The target was a thioredoxin-dependent peroxiredoxin from Dysgonomonas.

Target sequence: MINLSNLLNNLKYQISAKLPEHINKALADSIDDLRLNKIGESALQTGDTLPSFALSNTRGEIIEADAILKDNDRLIIAFFRGSWCPYCNLEMKALEKVLPQIKAKQTSLVTISPQVVEKNAEMSTETPFGFDILSDTDNKYAKELGIAFDLQDFVIPYYRQLGINLSEYNGNDDNSLPIPAVFVIDKNRTIIFSCIDVDYTKRVNIDELLNSL

Starting minibinder: MEEVVLLTKKQIKELMEIKKKLEGKLSKEEIIKALAKYLRDRGLLQVPPGEENVPVYVQIYESDNIFKKPVKVKDVKNLQELFDFVEKIYNQ

Computed backbone of the complex, before any changes:
Amino acid sequence: MINLSNLLNNLKYQISAKLPEHINKALADSIDDLRLNKIGESALQTGDTLPSFALSNTRGEIIEADAILKDNDRLIIAFFRGSWCPYCNLEMKALEKVLPQIKAKQTSLVTISPQVVEKNAEMSTETPFGFDILSDTDNKYAKELGIAFDLQDFVIPYYRQLGINLSEYNGNDDNSLPIPAVFVIDKNRTIIFSCIDVDYTKRVNIDELLNSL
Amino acid sequence: MEEVVLLTKKQIKELMEIKKKLEGKLSKEEIIKALAKYLRDRGLLQVPPGEENVPVYVQIYESDNIFKKPVKVKDVKNLQELFDFVEKIYNQ
Repeated sequence: MINLSNLLNNLKYQISAKLPEHINKALADSIDDLRLNKIGESALQTGDTLPSFALSNTRGEIIEADAILKDNDRLIIAFFRGSWCPYCNLEMKALEKVLPQIKAKQTSLVTISPQVVEKNAEMSTETPFGFDILSDTDNKYAKELGIAFDLQDFVIPYYRQLGINLSEYNGNDDNSLPIPAVFVIDKNRTIIFSCIDVDYTKRVNIDELLNSL
Repeated sequence: MEEVVLLTKKQIKELMEIKKKLEGKLSKEEIIKALAKYLRDRGLLQVPPGEENVPVYVQIYESDNIFKKPVKVKDVKNLQELFDFVEKIYNQ
């Protein structure tokens, strides 16, 4: 049984211990600011129809939601911020570990980030994932779902100080990121489960996700 | 995996220096406990003393900047395997 929440809390403690306090405060203020501005509250919700996508995987192949749903009863779509994000990397490892259980429930999994294909491909070099990692250029799909936001001006310098050059990963100068949301859709692309939280240090509960299938 | 441990190469060097000072003086199990204490004292290991047989996901970083890709990652079955992996990385 994977307890991703506990692993993420432990990771947060370890990261916070390595960062200067003013950076820890700026990162926390960034999350608080998103909550105060109700970012993600207009996102598509359970019962809504999710628009289809056609996005490139790490091999440059176009992956379409409707094509996946011809062969599967459900599709899990997990958004992540980028390969630079240690919380995202831990979530992807957790999803890989439960992928057999997902497949046993006639369900497929894709992950989506705003990163260019080459940066997504680097994530699978030593530890290939059994699910597609899709490139959402300019966050166009995340914007349609109501889960994209612009990174705040006050936190951008700290991302650069940490060595996170978003333009290098995403191939643009937008400084936009998705909420690392998870959706489950059925064959009609009706959302039957969603997890949306602007706090990027938190991710979906794996047992709740599996129980939704 | 029940534990995640983030280590920098500096911390790997410090762990191996502790191990070298204790070899020949302490048993293997006592050395593992000392290395685990080093990690706990720094918030790098959350498992309490006496619960050292837990699976660990280890991530190795070049520096304190953990927002770059880890140099190496590994699933290990317990703390003994954790420190065996640490030593392997140190000797490369």

All structures and outcomes here were computed, and none was confirmed by experiment.

## Candidate 1

In terms of predicted binding, Leu6Tyr, Phe67Ile and Asp75Ile together were a large step backward from the starting design, which remained the incumbent. The binder's Leu6 had rested against target Leu11 and Gln14, Phe67 had covered a hydrophobic patch including target Ile15 and Leu162, and Asp75 had formed a salt bridge with target Lys93. The candidate could not be placed reliably, leaving its contacts unknown.

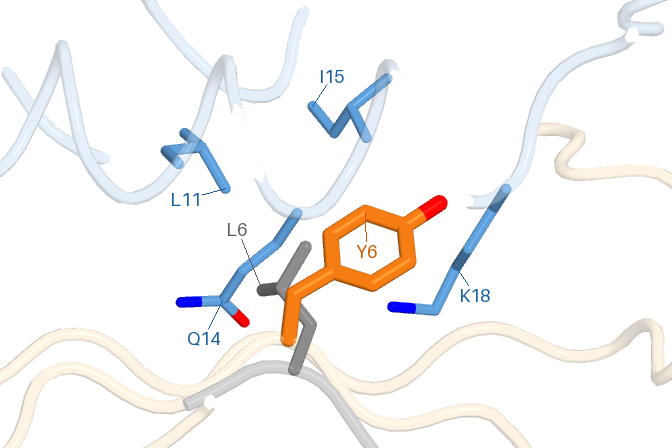
Leu6Tyr near target Leu11, Gln14, Ile15 and Lys18, with the old side chain gray, the new one orange and target residues blue. Each close-up shows one of several predicted models, with close polar atoms joined by dashes; the description keeps to bonds found in a majority of the models.

## Candidate 2

Our calculations indicated that Val4Ile favored complex formation, making this the new incumbent. On the binder's first strand, Val4 had touched target Leu7, Asn10 and Leu11. Isoleucine traded Leu11 for Leu90, which binder Met1 released, and kept the backbone hydrogen bond to target Gln14. Its extra carbon probably filled this leucine-rich site better while preserving a branched shape suited to strands.

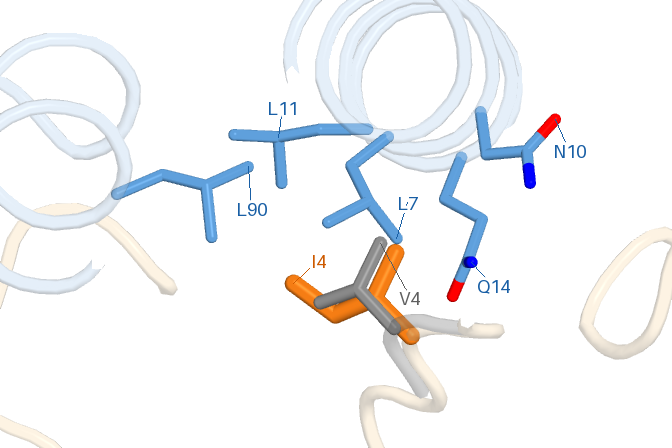
Val4Ile among target Leu7, Asn10, Leu11, Gln14 and Leu90.

## Candidate 3

For binding to the target, Glu52Gln was predicted to be roughly neutral, and it was not kept. Neither side chain made lasting contact from this binder loop, so the charge apparently mattered little.

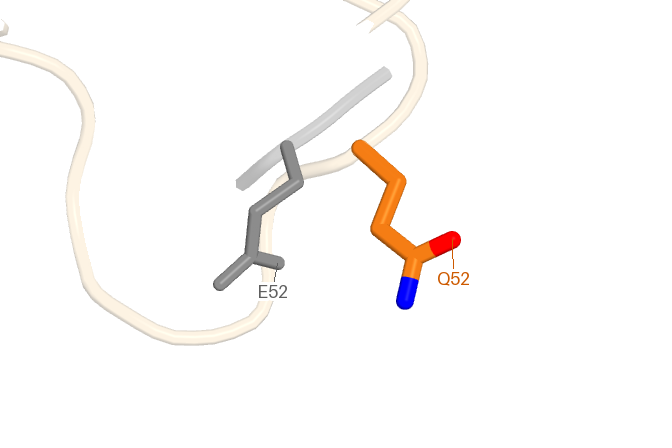
Glu52Gln, with no target residue close enough to draw.

## Candidate 4

When Asn65Tyr was made in the binder, predicted binding went down, and the incumbent stayed. This loop asparagine had hydrogen-bonded to the backbone of target Leu162, whereas tyrosine only leaned against that residue. The ring seemed a poor substitute for a small, well-placed amide.

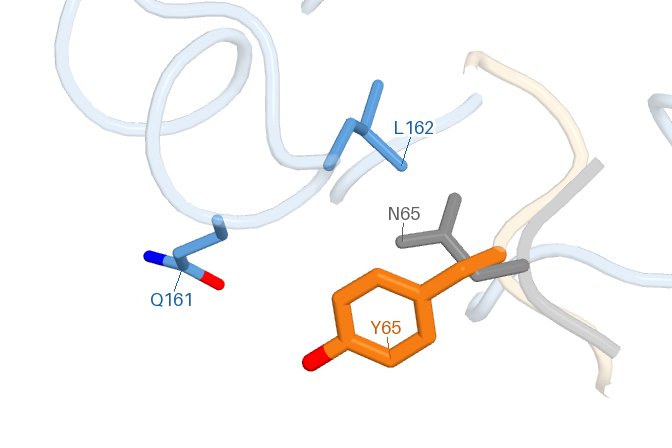
Asn65Tyr beside target Gln161 and Leu162.

## Candidate 5

The combination of Ala36Val, Tyr57Trp and Ile66Val was worth a look, because it improved predicted binding, and it became the incumbent. On the binder's second strand, tyrosine had lain against target Leu90 and Lys93; the broader tryptophan also reached Leu7 and Lys97. Val66 kept the contacts with target Ile15 and Lys18, while helical position 36 stayed out of contact. Binder Asp75 also gained a salt bridge to target Lys97. No substitution could claim the credit alone.

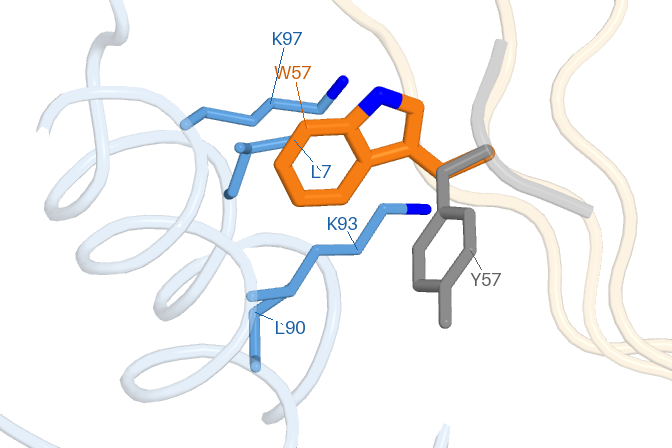
Tyr57Trp against target Leu7, Leu90, Lys93 and Lys97.

## Candidate 6

The takeaway for Arg42Lys was that predicted binding held about steady, so the incumbent was retained. From the binder's second helix, arginine had merely grazed target Tyr13, and lysine made no persistent contact. A hydrogen bond from binder Gln11 to target Lys18 vanished at no evident cost.

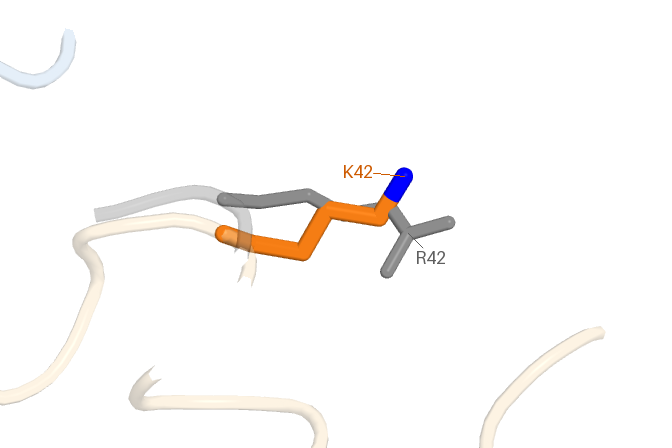
Arg42Lys, with no target residue near enough to show.

## Candidate 7

In terms of modelled binding, Trp57Ser was a step backward from the incumbent and was dropped. Serine hydrogen-bonded to target Lys93 but gave up tryptophan's packing against Leu7, Leu90, Lys93 and Lys97. Binder Glu2 also replaced Asp75 in pairing with target Lys97. The leucines and the lysines' hydrocarbon stems probably suited a ring better than a small hydroxyl.

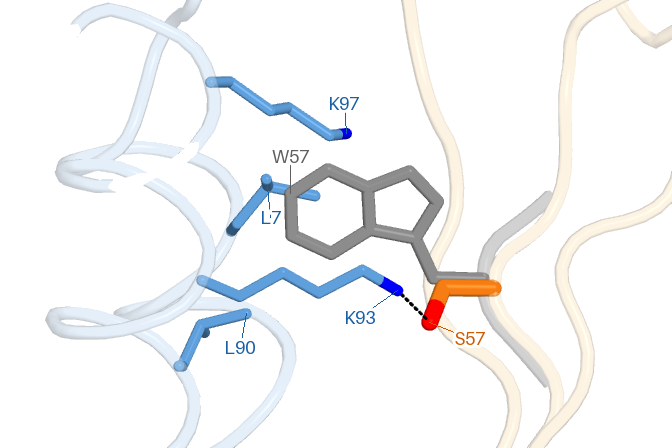
Trp57Ser near target Leu7, Leu90, Lys93 and Lys97.

## Candidate 8

Our calculations indicated that Leu26Ala, Val47Ala and Trp57Tyr together favored complex formation, and all were carried forward. The binder's loop positions 26 and 47 had no stable target contact before or after. The restored tyrosine packed only against target Lys93, and binder Asp75 lost its bridge to Lys97. These contacts did not explain the gain, but suggested that tryptophan's reach was dispensable.

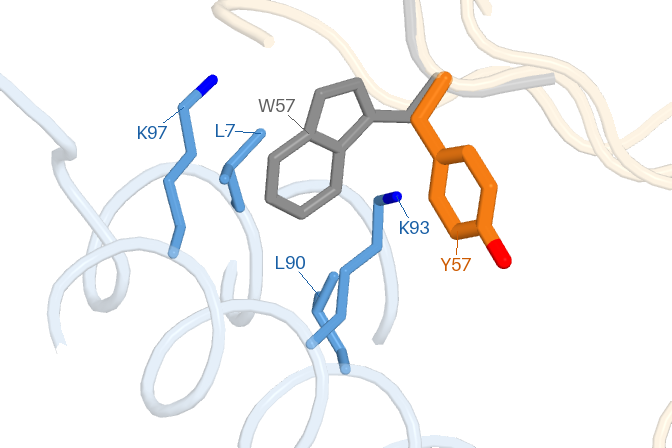
Trp57Tyr near target Leu7, Leu90, Lys93 and Lys97.

## Candidate 9

For binding, Met1Trp, Asn65Tyr and Asp75Glu together were predicted to be strongly detrimental, and the incumbent stood. At the binder's tip, tryptophan kept methionine's contacts with target Leu7, Leu90 and Lys93 and added Lys97, while Glu75 paired with both lysines. However, Tyr65 again forfeited the bond to target Leu162, and binder Leu6 lost a backbone hydrogen bond to target Lys18. The added contacts apparently could not compensate.

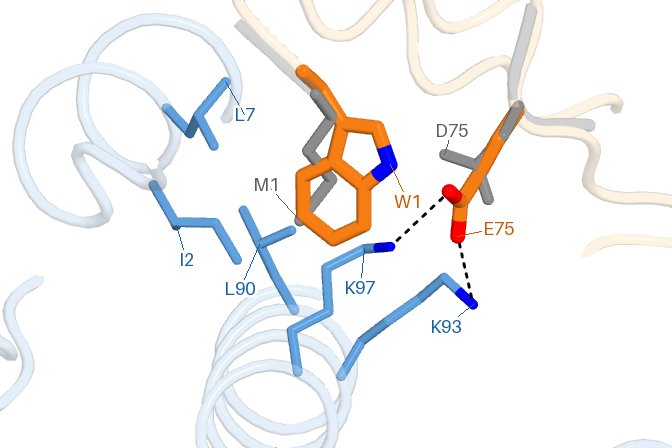
Met1Trp and Asp75Glu near target Leu7, Leu90, Lys93 and Lys97.

## Candidate 10

With Glu3Phe, Leu44Met and Asp75Phe in the binder, predicted binding went down sharply, and none was kept. Methionine preserved the loop's packing on target Gln14. The phenylalanines, both on strands, removed Glu3's hydrogen bond to target Asn10 and Asp75's salt bridge to target Lys93, offering little contact in return. Those lost polar pairings were plausible causes.

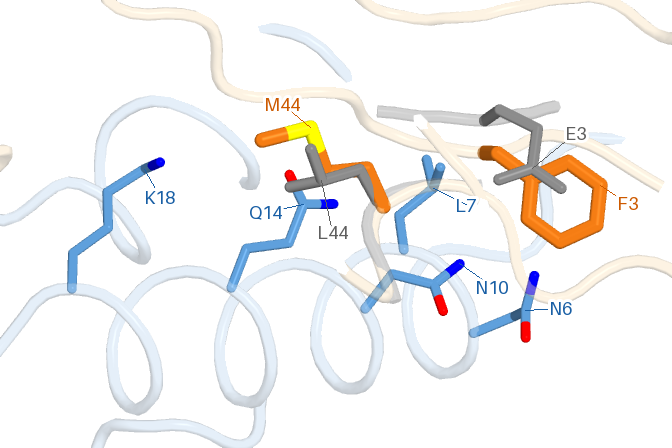
Leu44Met and Glu3Phe near target Leu7, Asn10, Gln14 and Lys18.

## Candidate 11

The set of Met1Trp, Gly43Leu and Phe67Leu was worth a look, because it severely impaired predicted binding; the incumbent remained. This time the binder's Trp1 only brushed target Asn6, abandoning methionine's site. In the binder's loops, Leu43 settled against target Tyr13, which glycine had skimmed, and Leu67 kept target Ile15, Leu19, Pro86 and Leu162 but lost Ile164. Leucine may have underfilled that patch, though its effect was not isolated.

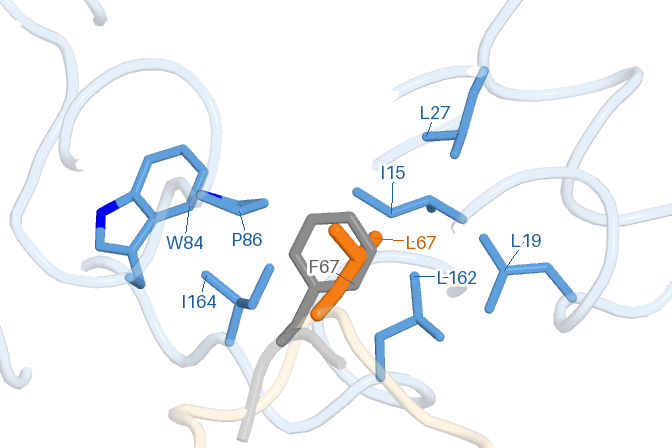
Phe67Leu among target Ile15, Leu19, Pro86, Leu162 and Ile164.

## Candidate 12

The takeaway for Leu6Phe, Val66Ala and Phe67Ser was that predicted binding deteriorated greatly, so they were discarded. No trustworthy arrangement of the complex emerged. Shrinking the binder's Val66 and Phe67 presumably stripped away much of the nonpolar surface covering target Ile15 and its neighbors, but the bulkier residue 6 could also have been responsible.

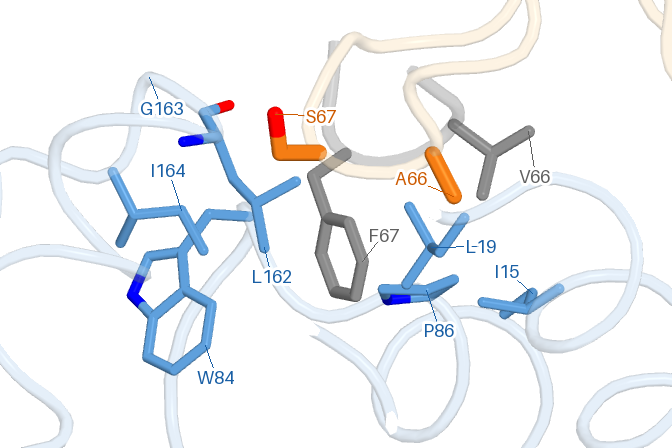
Phe67Ser and Val66Ala laid onto the earlier design's pose, near target Ile15, Leu19, Pro86, Leu162 and Ile164.

## Candidate 13

In terms of predicted binding, Leu6Met, Tyr57Glu and Val66Trp were a long step backward, leaving the incumbent in place. The binder's Met6 still touched target Leu11 but lost leucine's packing on Gln14 and its backbone bonds to Gln14 and Lys18. Trp66 kept target Ile15 but lost Lys18. Glu57 added a salt bridge to target Lys93, which seemingly could not offset the loosened first strand.

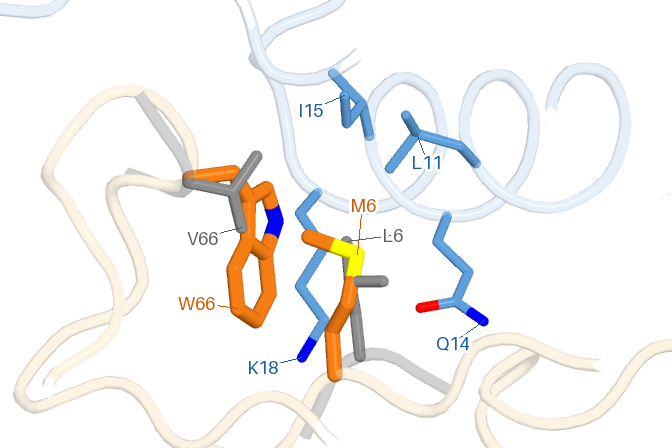
Leu6Met and Val66Trp near target Leu11, Gln14, Ile15 and Lys18.

## Candidate 14

Our calculations indicated that Leu6Phe alone strongly disfavored complex formation, and it was set aside. The ring still packed against target Leu11 and Gln14, but the backbone hydrogen bonds to Gln14 and Lys18 disappeared, and binder Ile4 lost touch with target Leu11. Since methionine had also lost those bonds, leucine's particular shape probably let the strand sit close to the target helix.

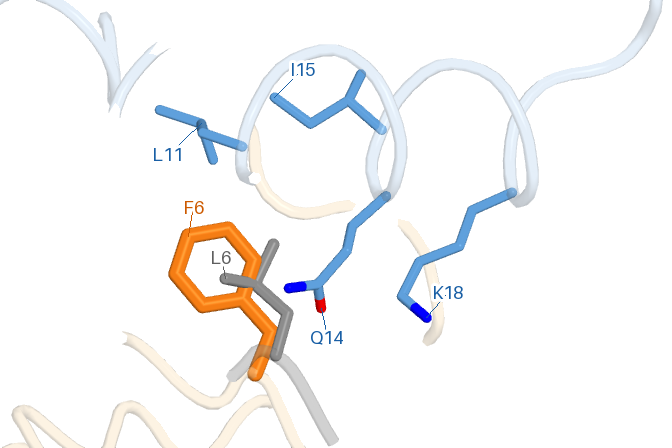
Leu6Phe beside target Leu11, Gln14, Ile15 and Lys18.

## Candidate 15

For binding, Gln11Arg, Leu44Asn and Asn65Val were predicted to be highly detrimental, and the incumbent held. On the binder's first helix, arginine put a positive charge near target Lys18, which glutamine had only grazed. Asn44 gave up leucine's packing on target Gln14, and Val65 touched target Leu162 without the hydrogen bond. Binder Leu6 and Asp64 also lost contact with target Lys18. Repulsion and lost anchoring may both have contributed.

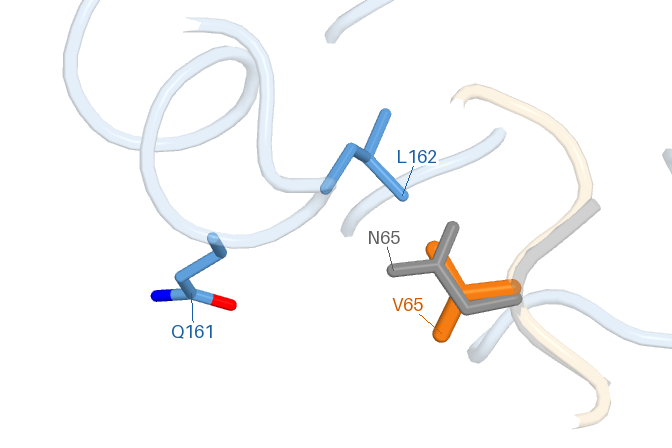
Asn65Val beside target Gln161 and Leu162.

## Candidate 16

When Ile4Val, Lys68Tyr and Asp75Glu were made in the binder, predicted binding went down, and they were not adopted. Valine kept isoleucine's packing partners but lost a backbone hydrogen bond that the incumbent made to target Asn10. Loop position 68 stayed marginal, and Glu75 paired with target Lys97 instead of Lys93. The result fitted the earlier preference for isoleucine without isolating it.

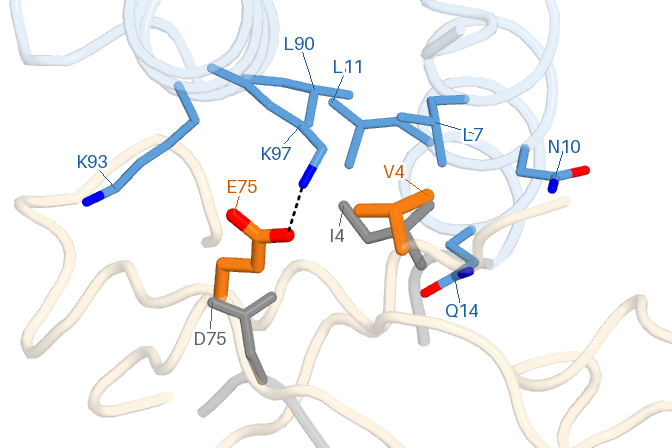
Ile4Val and Asp75Glu near target Leu7, Asn10, Leu11, Gln14, Leu90, Lys93 and Lys97.

## What the predictions favored

The best design was candidate 8, carrying Val4Ile, Leu26Ala, Ala36Val, Val47Ala and Ile66Val. Its interface was confidently modelled, and its predicted binding far exceeded that of the start.

Final sequence: MEEIVLLTKKQIKELMEIKKKLEGKASKEEIIKALVKYLRDRGLLQAPPGEENVPVYVQIYESDNVFKKPVKVKDVKNLQELFDFVEKIYNQ

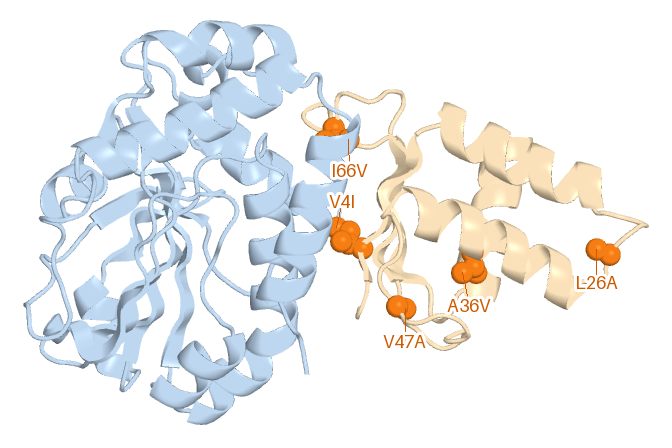
The final complex, with the target pale blue, the binder pale orange and side chains that differ from the start as orange spheres.

The predictions favored a binder strand lying close along the target helix from Leu7 to Lys18, with isoleucine at 4, leucine at 6 and their backbone hydrogen bonds intact. They also favored asparagine at binder position 65, bonded to the target's Leu162 backbone, and an aromatic ring at 57 against target Lys93.

Support for other binder residues came only from combined substitutions: Phe67 and a compact hydrophobic residue at 66 over the patch around target Ile15, Met1 against target Leu7 and Leu90, Glu3 at target Asn10, Leu44 at target Gln14, and Asp75 paired with target Lys93.

The clearest things to avoid in the binder were a ring at 6, serine at 57 and loss of the amide at 65. Shrinking Phe67 or placing positive charge beside target Lys18 also looked risky, and extra contacts alone did not guarantee better predicted binding.